# Designing an antibody Fv against a bacterial cold-shock protein

Cold-shock protein target: MPTGTVKWFNPEKGYGAINPDDGSAEVFVHHTSISASGFRNLDEGQAVEYDVTDGPKGPQAENVTSA

Starting Fv, with heavy (H:) and light (L:) chains each numbered sequentially: VH: QVQLQESGPGLVKPSETLSLTCTVSGGSISIRNSGWGWIRQPPGKGLEWIGSIFHTGRTLYNPSLKSRVTISVDTSKNQFSLKMNSMTAADTAVYYCARHIYEVDDELKTFSGYRFDYWGQGTLVTVSS VL: QSALTQPPSVSGAPGQRVAISCTGSSANIGYLDNVHWYQQLPRTAPKLLIYGDSKRPSGVPDRFSGSQSGTSASLVITGLQPEDEADYFCQSEDFPEDALVFGTGTKVTVL

Folding the sequences together gives this model.
Amino acid sequence: MPTGTVKWFNPEKGYGAINPDDGSAEVFVHHTSISASGFRNLDEGQAVEYDVTDGPKGPQAENVTSA
Amino acid sequence: QVQLQESGPGLVKPSETLSLTCTVSGGSISIRNSGWGWIRQPPGKGLEWIGSIFHTGRTLYNPSLKSRVTISVDTSKNQFSLKMNSMTAADTAVYYCARHIYEVDDELKTFSGYRFDYWGQGTLVTVSS
Amino acid sequence: QSALTQPPSVSGAPGQRVAISCTGSSANIGYLDNVHWYQQLPRTAPKLLIYGDSKRPSGVPDRFSGSQSGTSASLVITGLQPEDEADYFCQSEDFPEDALVFGTGTKVTVL
């Protein structure tokens, strides 16, 4: 399962960016993709696990949980 | 500087398959955070996105065309291609290939969605008996 | 899926201000997506004019500006010039279809 750290989260827009641990391109995360059992927000520097798919904003994360 | 050039037949018979190729020069087709798209414009009408292929190999298609469209990439030739089955007169249009990119703005903390920053010149495809 | 709605045409005299609306829904404009704009001169390919709602690529004059609010976006041309006579298209994406979508297009006429 891909892992990374939260680069930033924009609470006004409801999305953020993840820096993948493998050095690949930043991954978009929408607040609706954050696990209901975890935070609906993400903090800068937070470690996360997620799935990656392609979407209209490029690579995007799904099933985002704290690592 | 990236340049795109469409190539393929300008005339296609009804019910046949359109096959177009876009040759990319001045840059690699394998650039991260990019996609390669096909857009068409019937004469005197607006733009319609057909579909795109990303550097990951994943494709996205216009839902109204998805059943008859295939987009592929040939990285060794720095090309990507469009196949569209079952052509009809309504498919007569100028076909463009284009690069699209997304952008992360770390200062504003925003994503810019895919935008088409380089376009080919377009090639007219006429569907006629 | 849905197209973004634009007026079919707008016009103005040289030096005037014109505005082009791009209206969608919460599924494509108001759903956090940035809007892009293209200028298409007669018999040419479209050219990126504005991206990310309001950013100008290098070489685009500052008399072109873009904004977004709610489910609508706007392209404004100030100091209208004869060479601005063209077709203008907005573009966004259509969530949840994961599709890229263009507006219906607006012809700008310089009087």

All structures and binding effects here were computed rather than measured, so however plausible, they remain predictions.

## The heavy-chain loops and their light-chain neighbours

The predicted effect of the first candidate, H:R32->S + H:K109->G, was weaker binding. H:R32 had hydrogen-bonded to the backbone of target G23 (target residues carry no prefix), while H:K109 lay against W8 and N10. Shortening both plausibly removed that support, but no reliable pose emerged, and the starting Fv remained the working design.

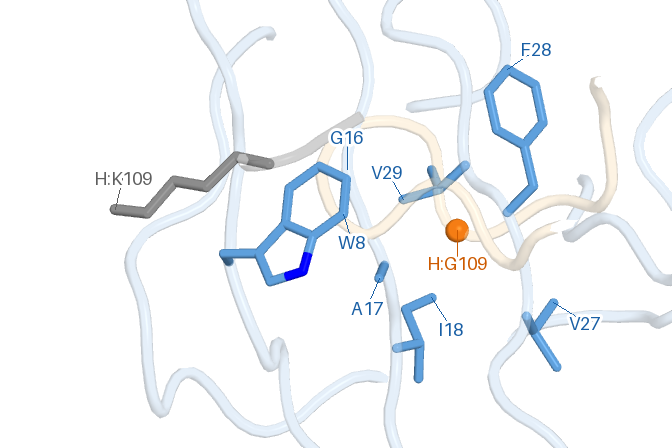
H:K109->G near target W8 and F28, overlaid on the earlier pose, with the old side chain gray, the new one orange and target residues blue. The close-ups each come from a single predicted structure, whose polar contacts are dashed; the text goes by what most predictions agree on, which may be fewer bonds.

The H:R58->T + L:E93->D variant, set against the working design, was predicted to bind about equally well and was not kept. Threonine hydrogen-bonded to D54 where arginine had reached T53, and the shorter light-chain acid kept the salt bridge to K57. Comparable polar contacts may explain the tie, although H:R32 lost its bond to G23.

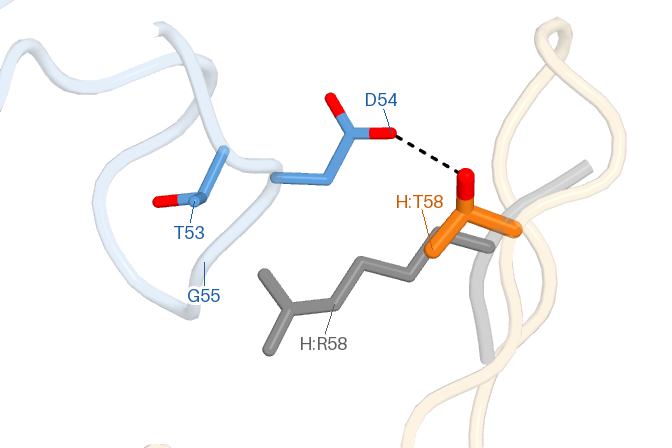
H:R58->T beside target T53, D54 and G55.

With H:D105->V + L:D33->E, predicted binding deteriorated, and the pair was dropped. The original aspartates had only grazed W8 and K57, respectively. Such faint contacts do not explain the loss, and the variant could not be placed with confidence.

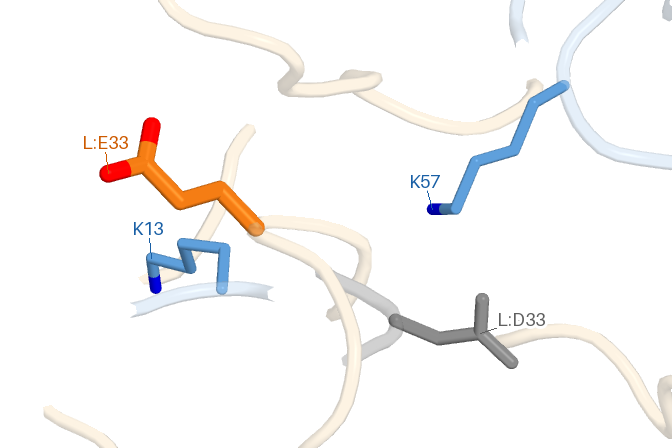
L:D33->E near target K13 and K57, overlaid on the earlier pose.

The predicted effect of H:Y102->R + L:D98->N was much stronger binding, and this became the working design. In CDR-H3, tyrosine had rested on K57, G58 and P59, whereas arginine hydrogen-bonded to the backbones of E26 and K57. Its long, donor-rich side chain seems suited to bridging those loops. H:R32 also gained a salt bridge to E26. L:N98 only skimmed D54 through P56, but removing a negative charge near D54 may have helped too.

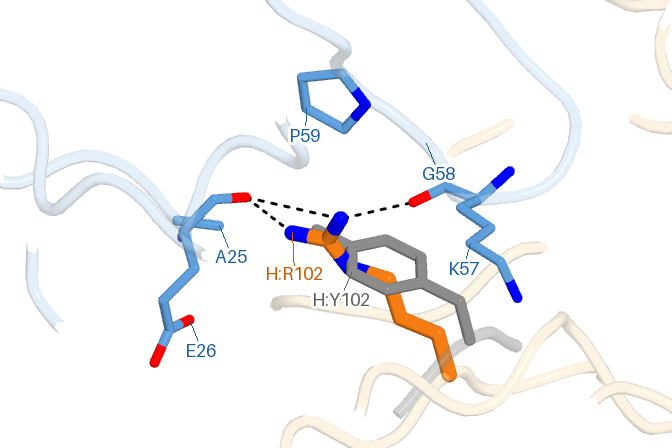
H:Y102->R among target E26, K57, G58 and P59.

## Around the D54–K57 loop

The H:L60->F + L:F95->R variant was a stronger predicted binder than the working design and replaced it. In CDR-H2, leucine had hardly reached G55 and P56, while phenylalanine covered both, along with D54. A flat ring can lie closely against glycine and proline, which may account for some of the gain. Meanwhile, L:95 traded contacts with P56 and Q60 for one with target H30, and H:R32 lost its salt bridge to E26.

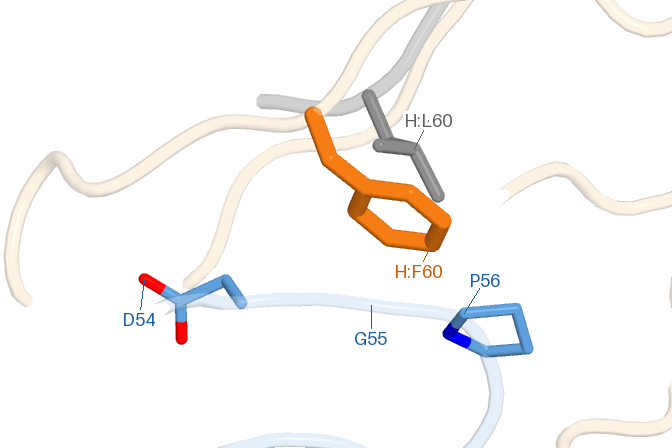
H:L60->F beside target D54, G55 and P56.

With H:F54->H + L:N34->D, predicted binding improved, and both edits were carried forward. Histidine sat against D54 just as phenylalanine had, and neither residue at L:34 made lasting contact with the target. A more polar ring might suit the neighbouring acid, but the contacts leave the gain unexplained.

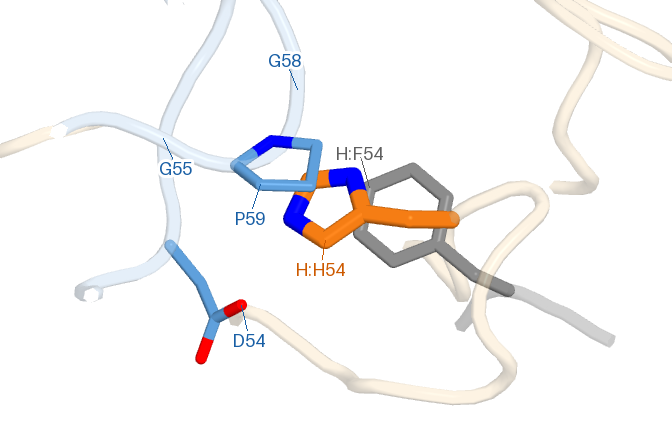
H:F54->H near target D54 and G55.

The computed effect of H:Y114->L + L:D33->S was much weaker binding, so the working design stood. Leucine preserved the backbone hydrogen bond and packing with P56 but lost tyrosine's contact with G58. Serine gave up the salt bridge that L:D33 had by then formed with K57. Both edits loosened the hold on the same loop, and either could have been the costly one.

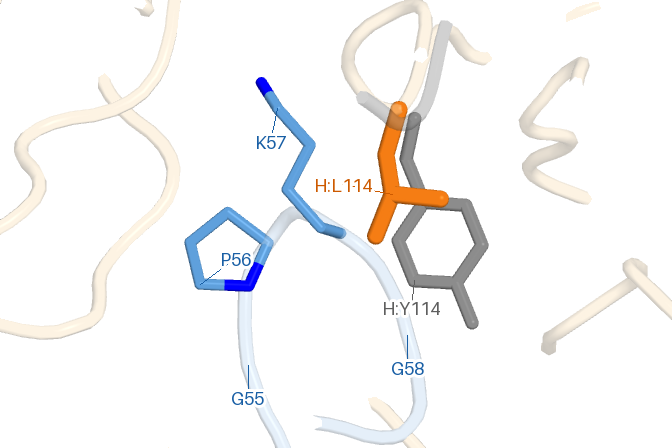
H:Y114->L beside target P56, K57 and G58.

## The K13 and Y15 patch

The H:T110->D variant was predicted to bind far more weakly than the working design and was discarded. Threonine had only brushed W8, K13 and Y15, while aspartate made a salt bridge to K13 and a hydrogen bond to Y15. Next door, however, H:F111 lost both its packing and its backbone hydrogen bond with Y15. The new polar contacts apparently cost a more valuable aromatic one.

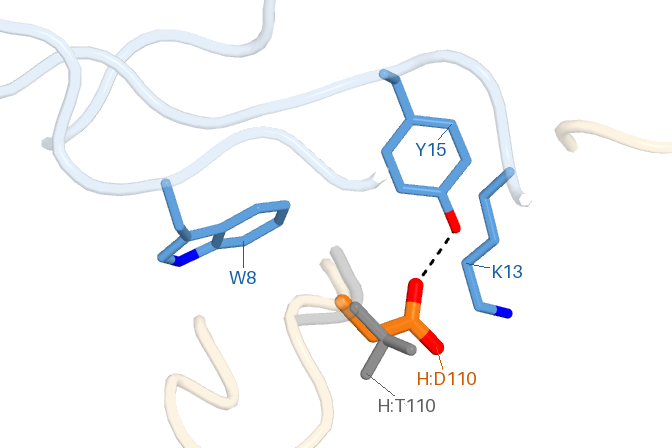
H:T110->D among target W8, K13 and Y15.

With L:Y31->V, predicted binding improved, giving a new working design. The CDR-L1 tyrosine had by this stage made only a glancing contact with K13. Valine packed against that lysine and hydrogen-bonded to it through its own backbone, suggesting that a compact side chain let the loop settle closer. H:R32 also regained its salt bridge to E26, while H:F111 lost contact with that residue.

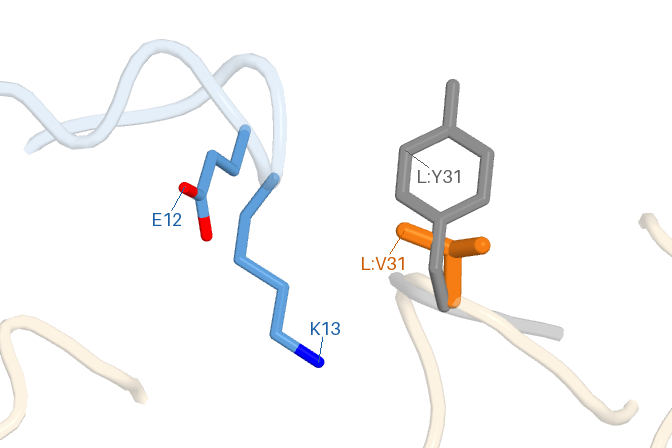
L:Y31->V beside target E12 and K13.

## The E26, K57 and H30 contacts

The modelled effect of H:R102->Y + L:N98->Y was much weaker binding, and neither edit was kept. Restoring tyrosine at H:102 exchanged the backbone bonds to E26 and K57 for the old packing on K57 through P59. L:N98 had been hydrogen-bonding to Q60 and the D54 backbone, whereas its replacement lay on T53, G55 and Q60 and bonded to E62. H:R32 also lost its links to G23 and E26. The added aromatic surface seems to have been poor compensation for that polar network.

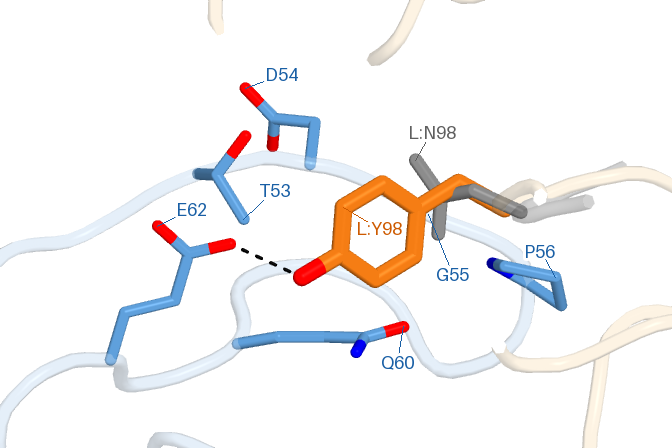
L:N98->Y among target T53, D54, G55, Q60 and E62.

The L:D33->E variant, set against the working design, was an equivalent binder in the prediction, so aspartate stayed. Both acids formed the salt bridge to K57, suggesting that charge mattered more than length. This also casts suspicion on H:D105->V in the earlier pairing, though the background had since changed.

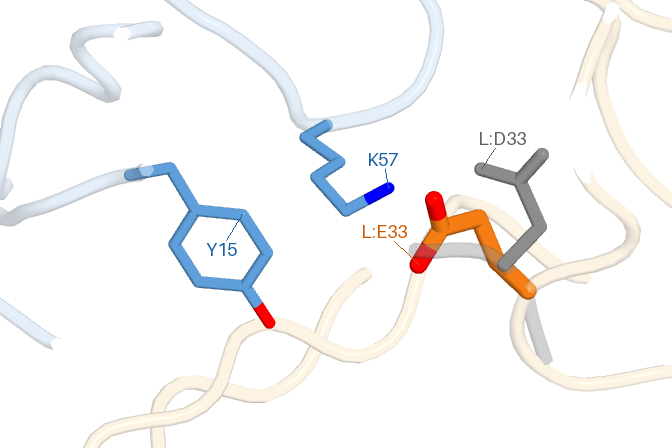
L:D33->E near target Y15 and K57.

With H:F60->L + L:R95->F, predicted binding deteriorated sharply, and this double reversion was rejected. The pose shifted, leaving leucine on P56 and K57 where phenylalanine had covered D54 through P56. L:95 still touched target H30, but H:R32 lost G23, A25 and E26. The pair may therefore help position the whole Fv, although their separate contributions remain unknown.

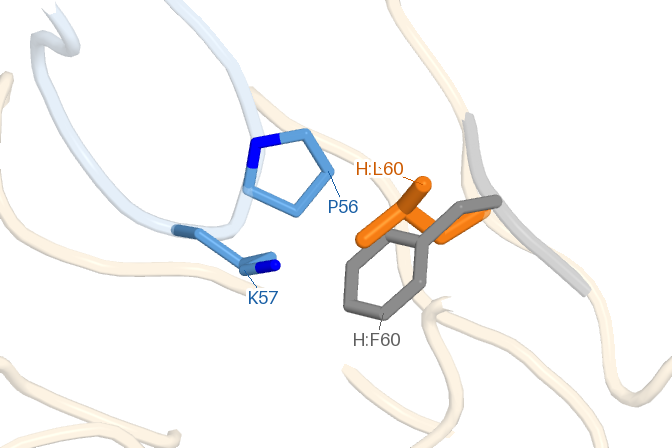
H:F60->L near target P56 and K57, with the old binder overlaid on the new pose.

The predicted effect of H:R102->Y + L:R95->Y was much weaker binding, leaving the working design unchanged. L:Y95 kept the contact with target H30, added F28 and hydrogen-bonded to S33. Yet H:Y102 again lacked arginine's backbone bonds, and H:R32 again lost G23 and E26. That recurring pattern points toward H:R102 being important, though it was never edited alone.

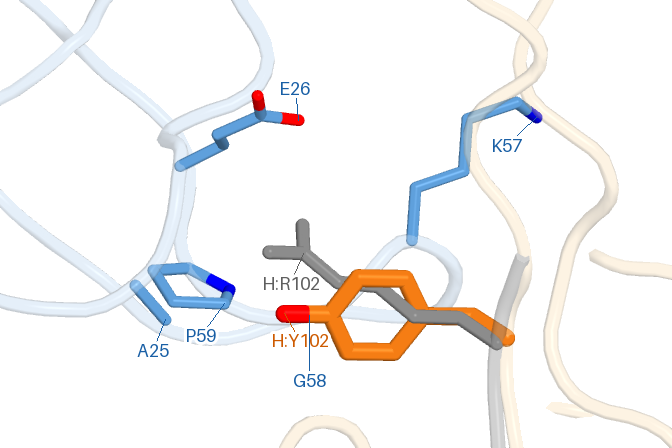
H:R102->Y among target E26, K57, G58 and P59.

## Around W8 and Y15

The L:L32->F variant was a weaker predicted binder than the working design and was set aside. Leucine had nestled against both K13 and Y15, but phenylalanine retained only K13. The larger, stiffer ring probably fitted this spot less well.

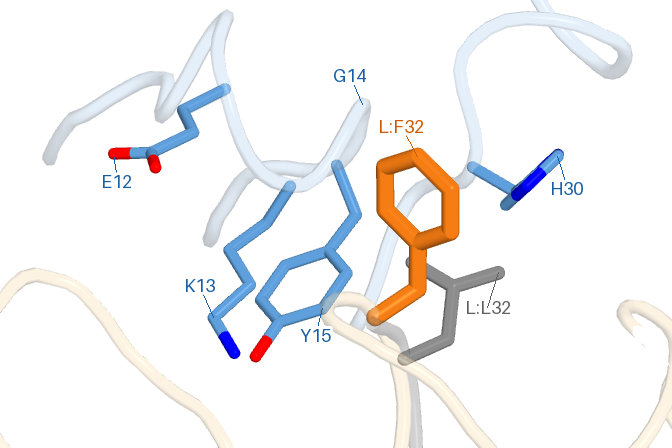
L:L32->F beside target K13 and Y15.

With H:D106->F, predicted binding fell steeply, so aspartate was retained. It had formed a salt bridge with K7 and a hydrogen bond with W8, despite lying near the like-charged E26. Phenylalanine's side chain can make neither bond, which probably outweighed any relief from repulsion, though no trustworthy pose was available to confirm this.

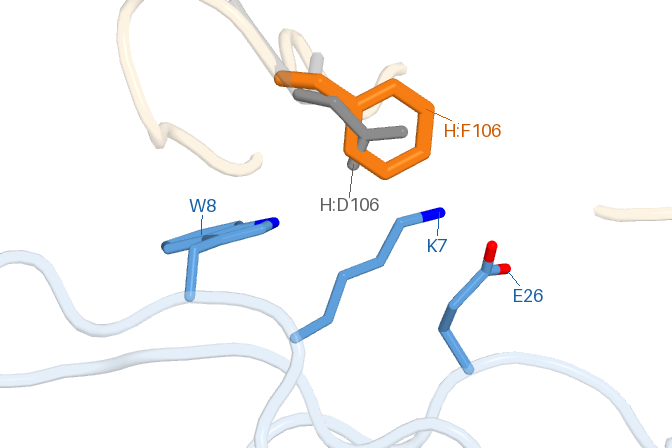
H:D106->F near target K7, W8 and E26.

The computed effect of H:T110->Y was weaker binding, and it was not adopted. Threonine had lightly touched W8, N10, K13 and Y15. Tyrosine only grazed W8 and Y15, and L:D33 lost its salt bridge to K57. As with aspartate here, the damage appeared elsewhere, suggesting that this position influences how other residues sit.

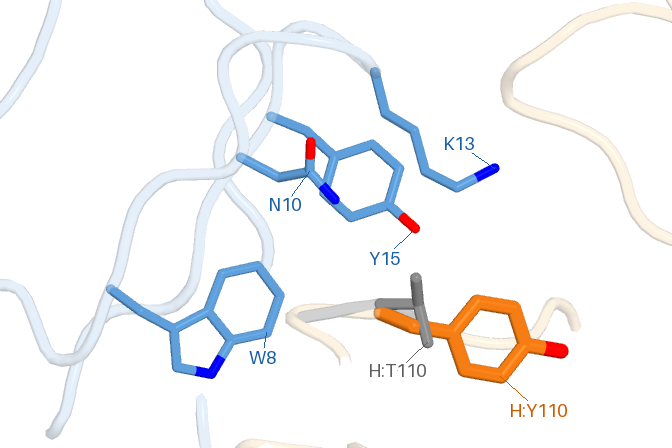
H:T110->Y among target W8, N10, K13 and Y15.

The H:T110->A + H:Y114->E variant was predicted to bind far more weakly than the working design and was also dropped. It trimmed the lightly contacting threonine and replaced the ring lying on P56 and G58 with an acid. Lost packing is a reasonable guess, but without a dependable pose or an isolated edit, the cause stayed open.

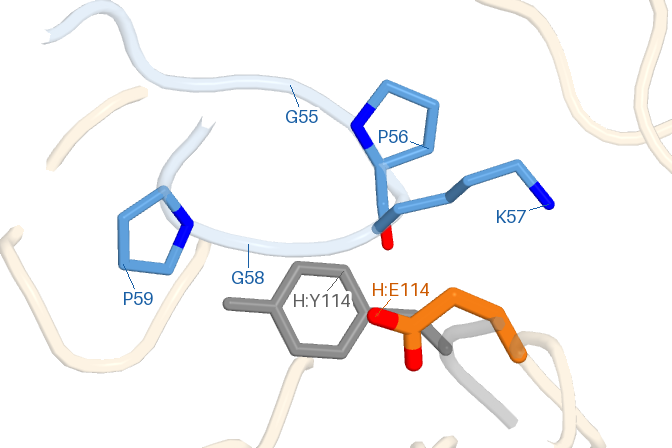
H:Y114->E near target P56, K57 and G58.

## The whole interface

The best design was the one reached with L:Y31->V, which also carried H:F54->H + H:L60->F + H:Y102->R + L:N34->D + L:F95->R + L:D98->N. It was predicted to bind far more strongly than the starting Fv, with a confidently modelled interface.

Final sequences: VH: QVQLQESGPGLVKPSETLSLTCTVSGGSISIRNSGWGWIRQPPGKGLEWIGSIHHTGRTFYNPSLKSRVTISVDTSKNQFSLKMNSMTAADTAVYYCARHIREVDDELKTFSGYRFDYWGQGTLVTVSS VL: QSALTQPPSVSGAPGQRVAISCTGSSANIGVLDDVHWYQQLPRTAPKLLIYGDSKRPSGVPDRFSGSQSGTSASLVITGLQPEDEADYFCQSEDRPENALVFGTGTKVTVL

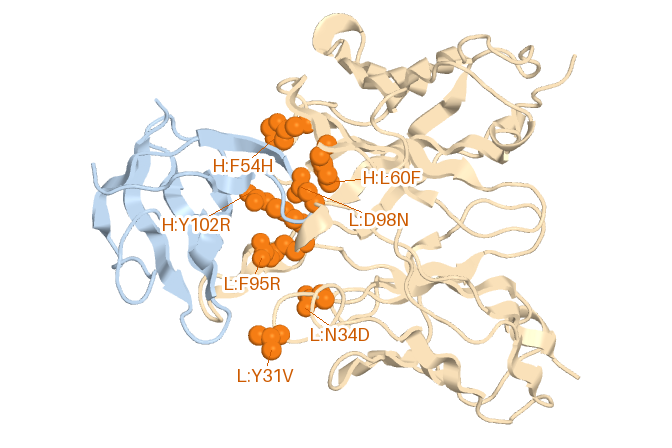
The final complex, with the target pale blue, the binder pale orange and side chains that differ from the start shown as orange spheres.

The predictions favor enclosing the target's D54–G58 loop with aromatic rings at H:60 and H:114, acids at L:33 and L:93 facing K57, and asparagine at L:98. Arginine at H:102 ties that loop to E26, with H:R32 nearby and L:R95 against target H30. Many of these preferences rest on paired edits, so they are firmer as combinations.

On the aromatic patch, the models favor keeping H:F111 across W8, Y15 and F28, H:K109 beside W8 and N10, and aspartate at H:106 for K7 and W8. Near K13, they prefer modest side chains: valine at L:31, leucine at L:32 and threonine at H:110. They argue against rings at L:32, H:106 or H:110, and against gaining a salt bridge at the expense of H:F111's hold on Y15.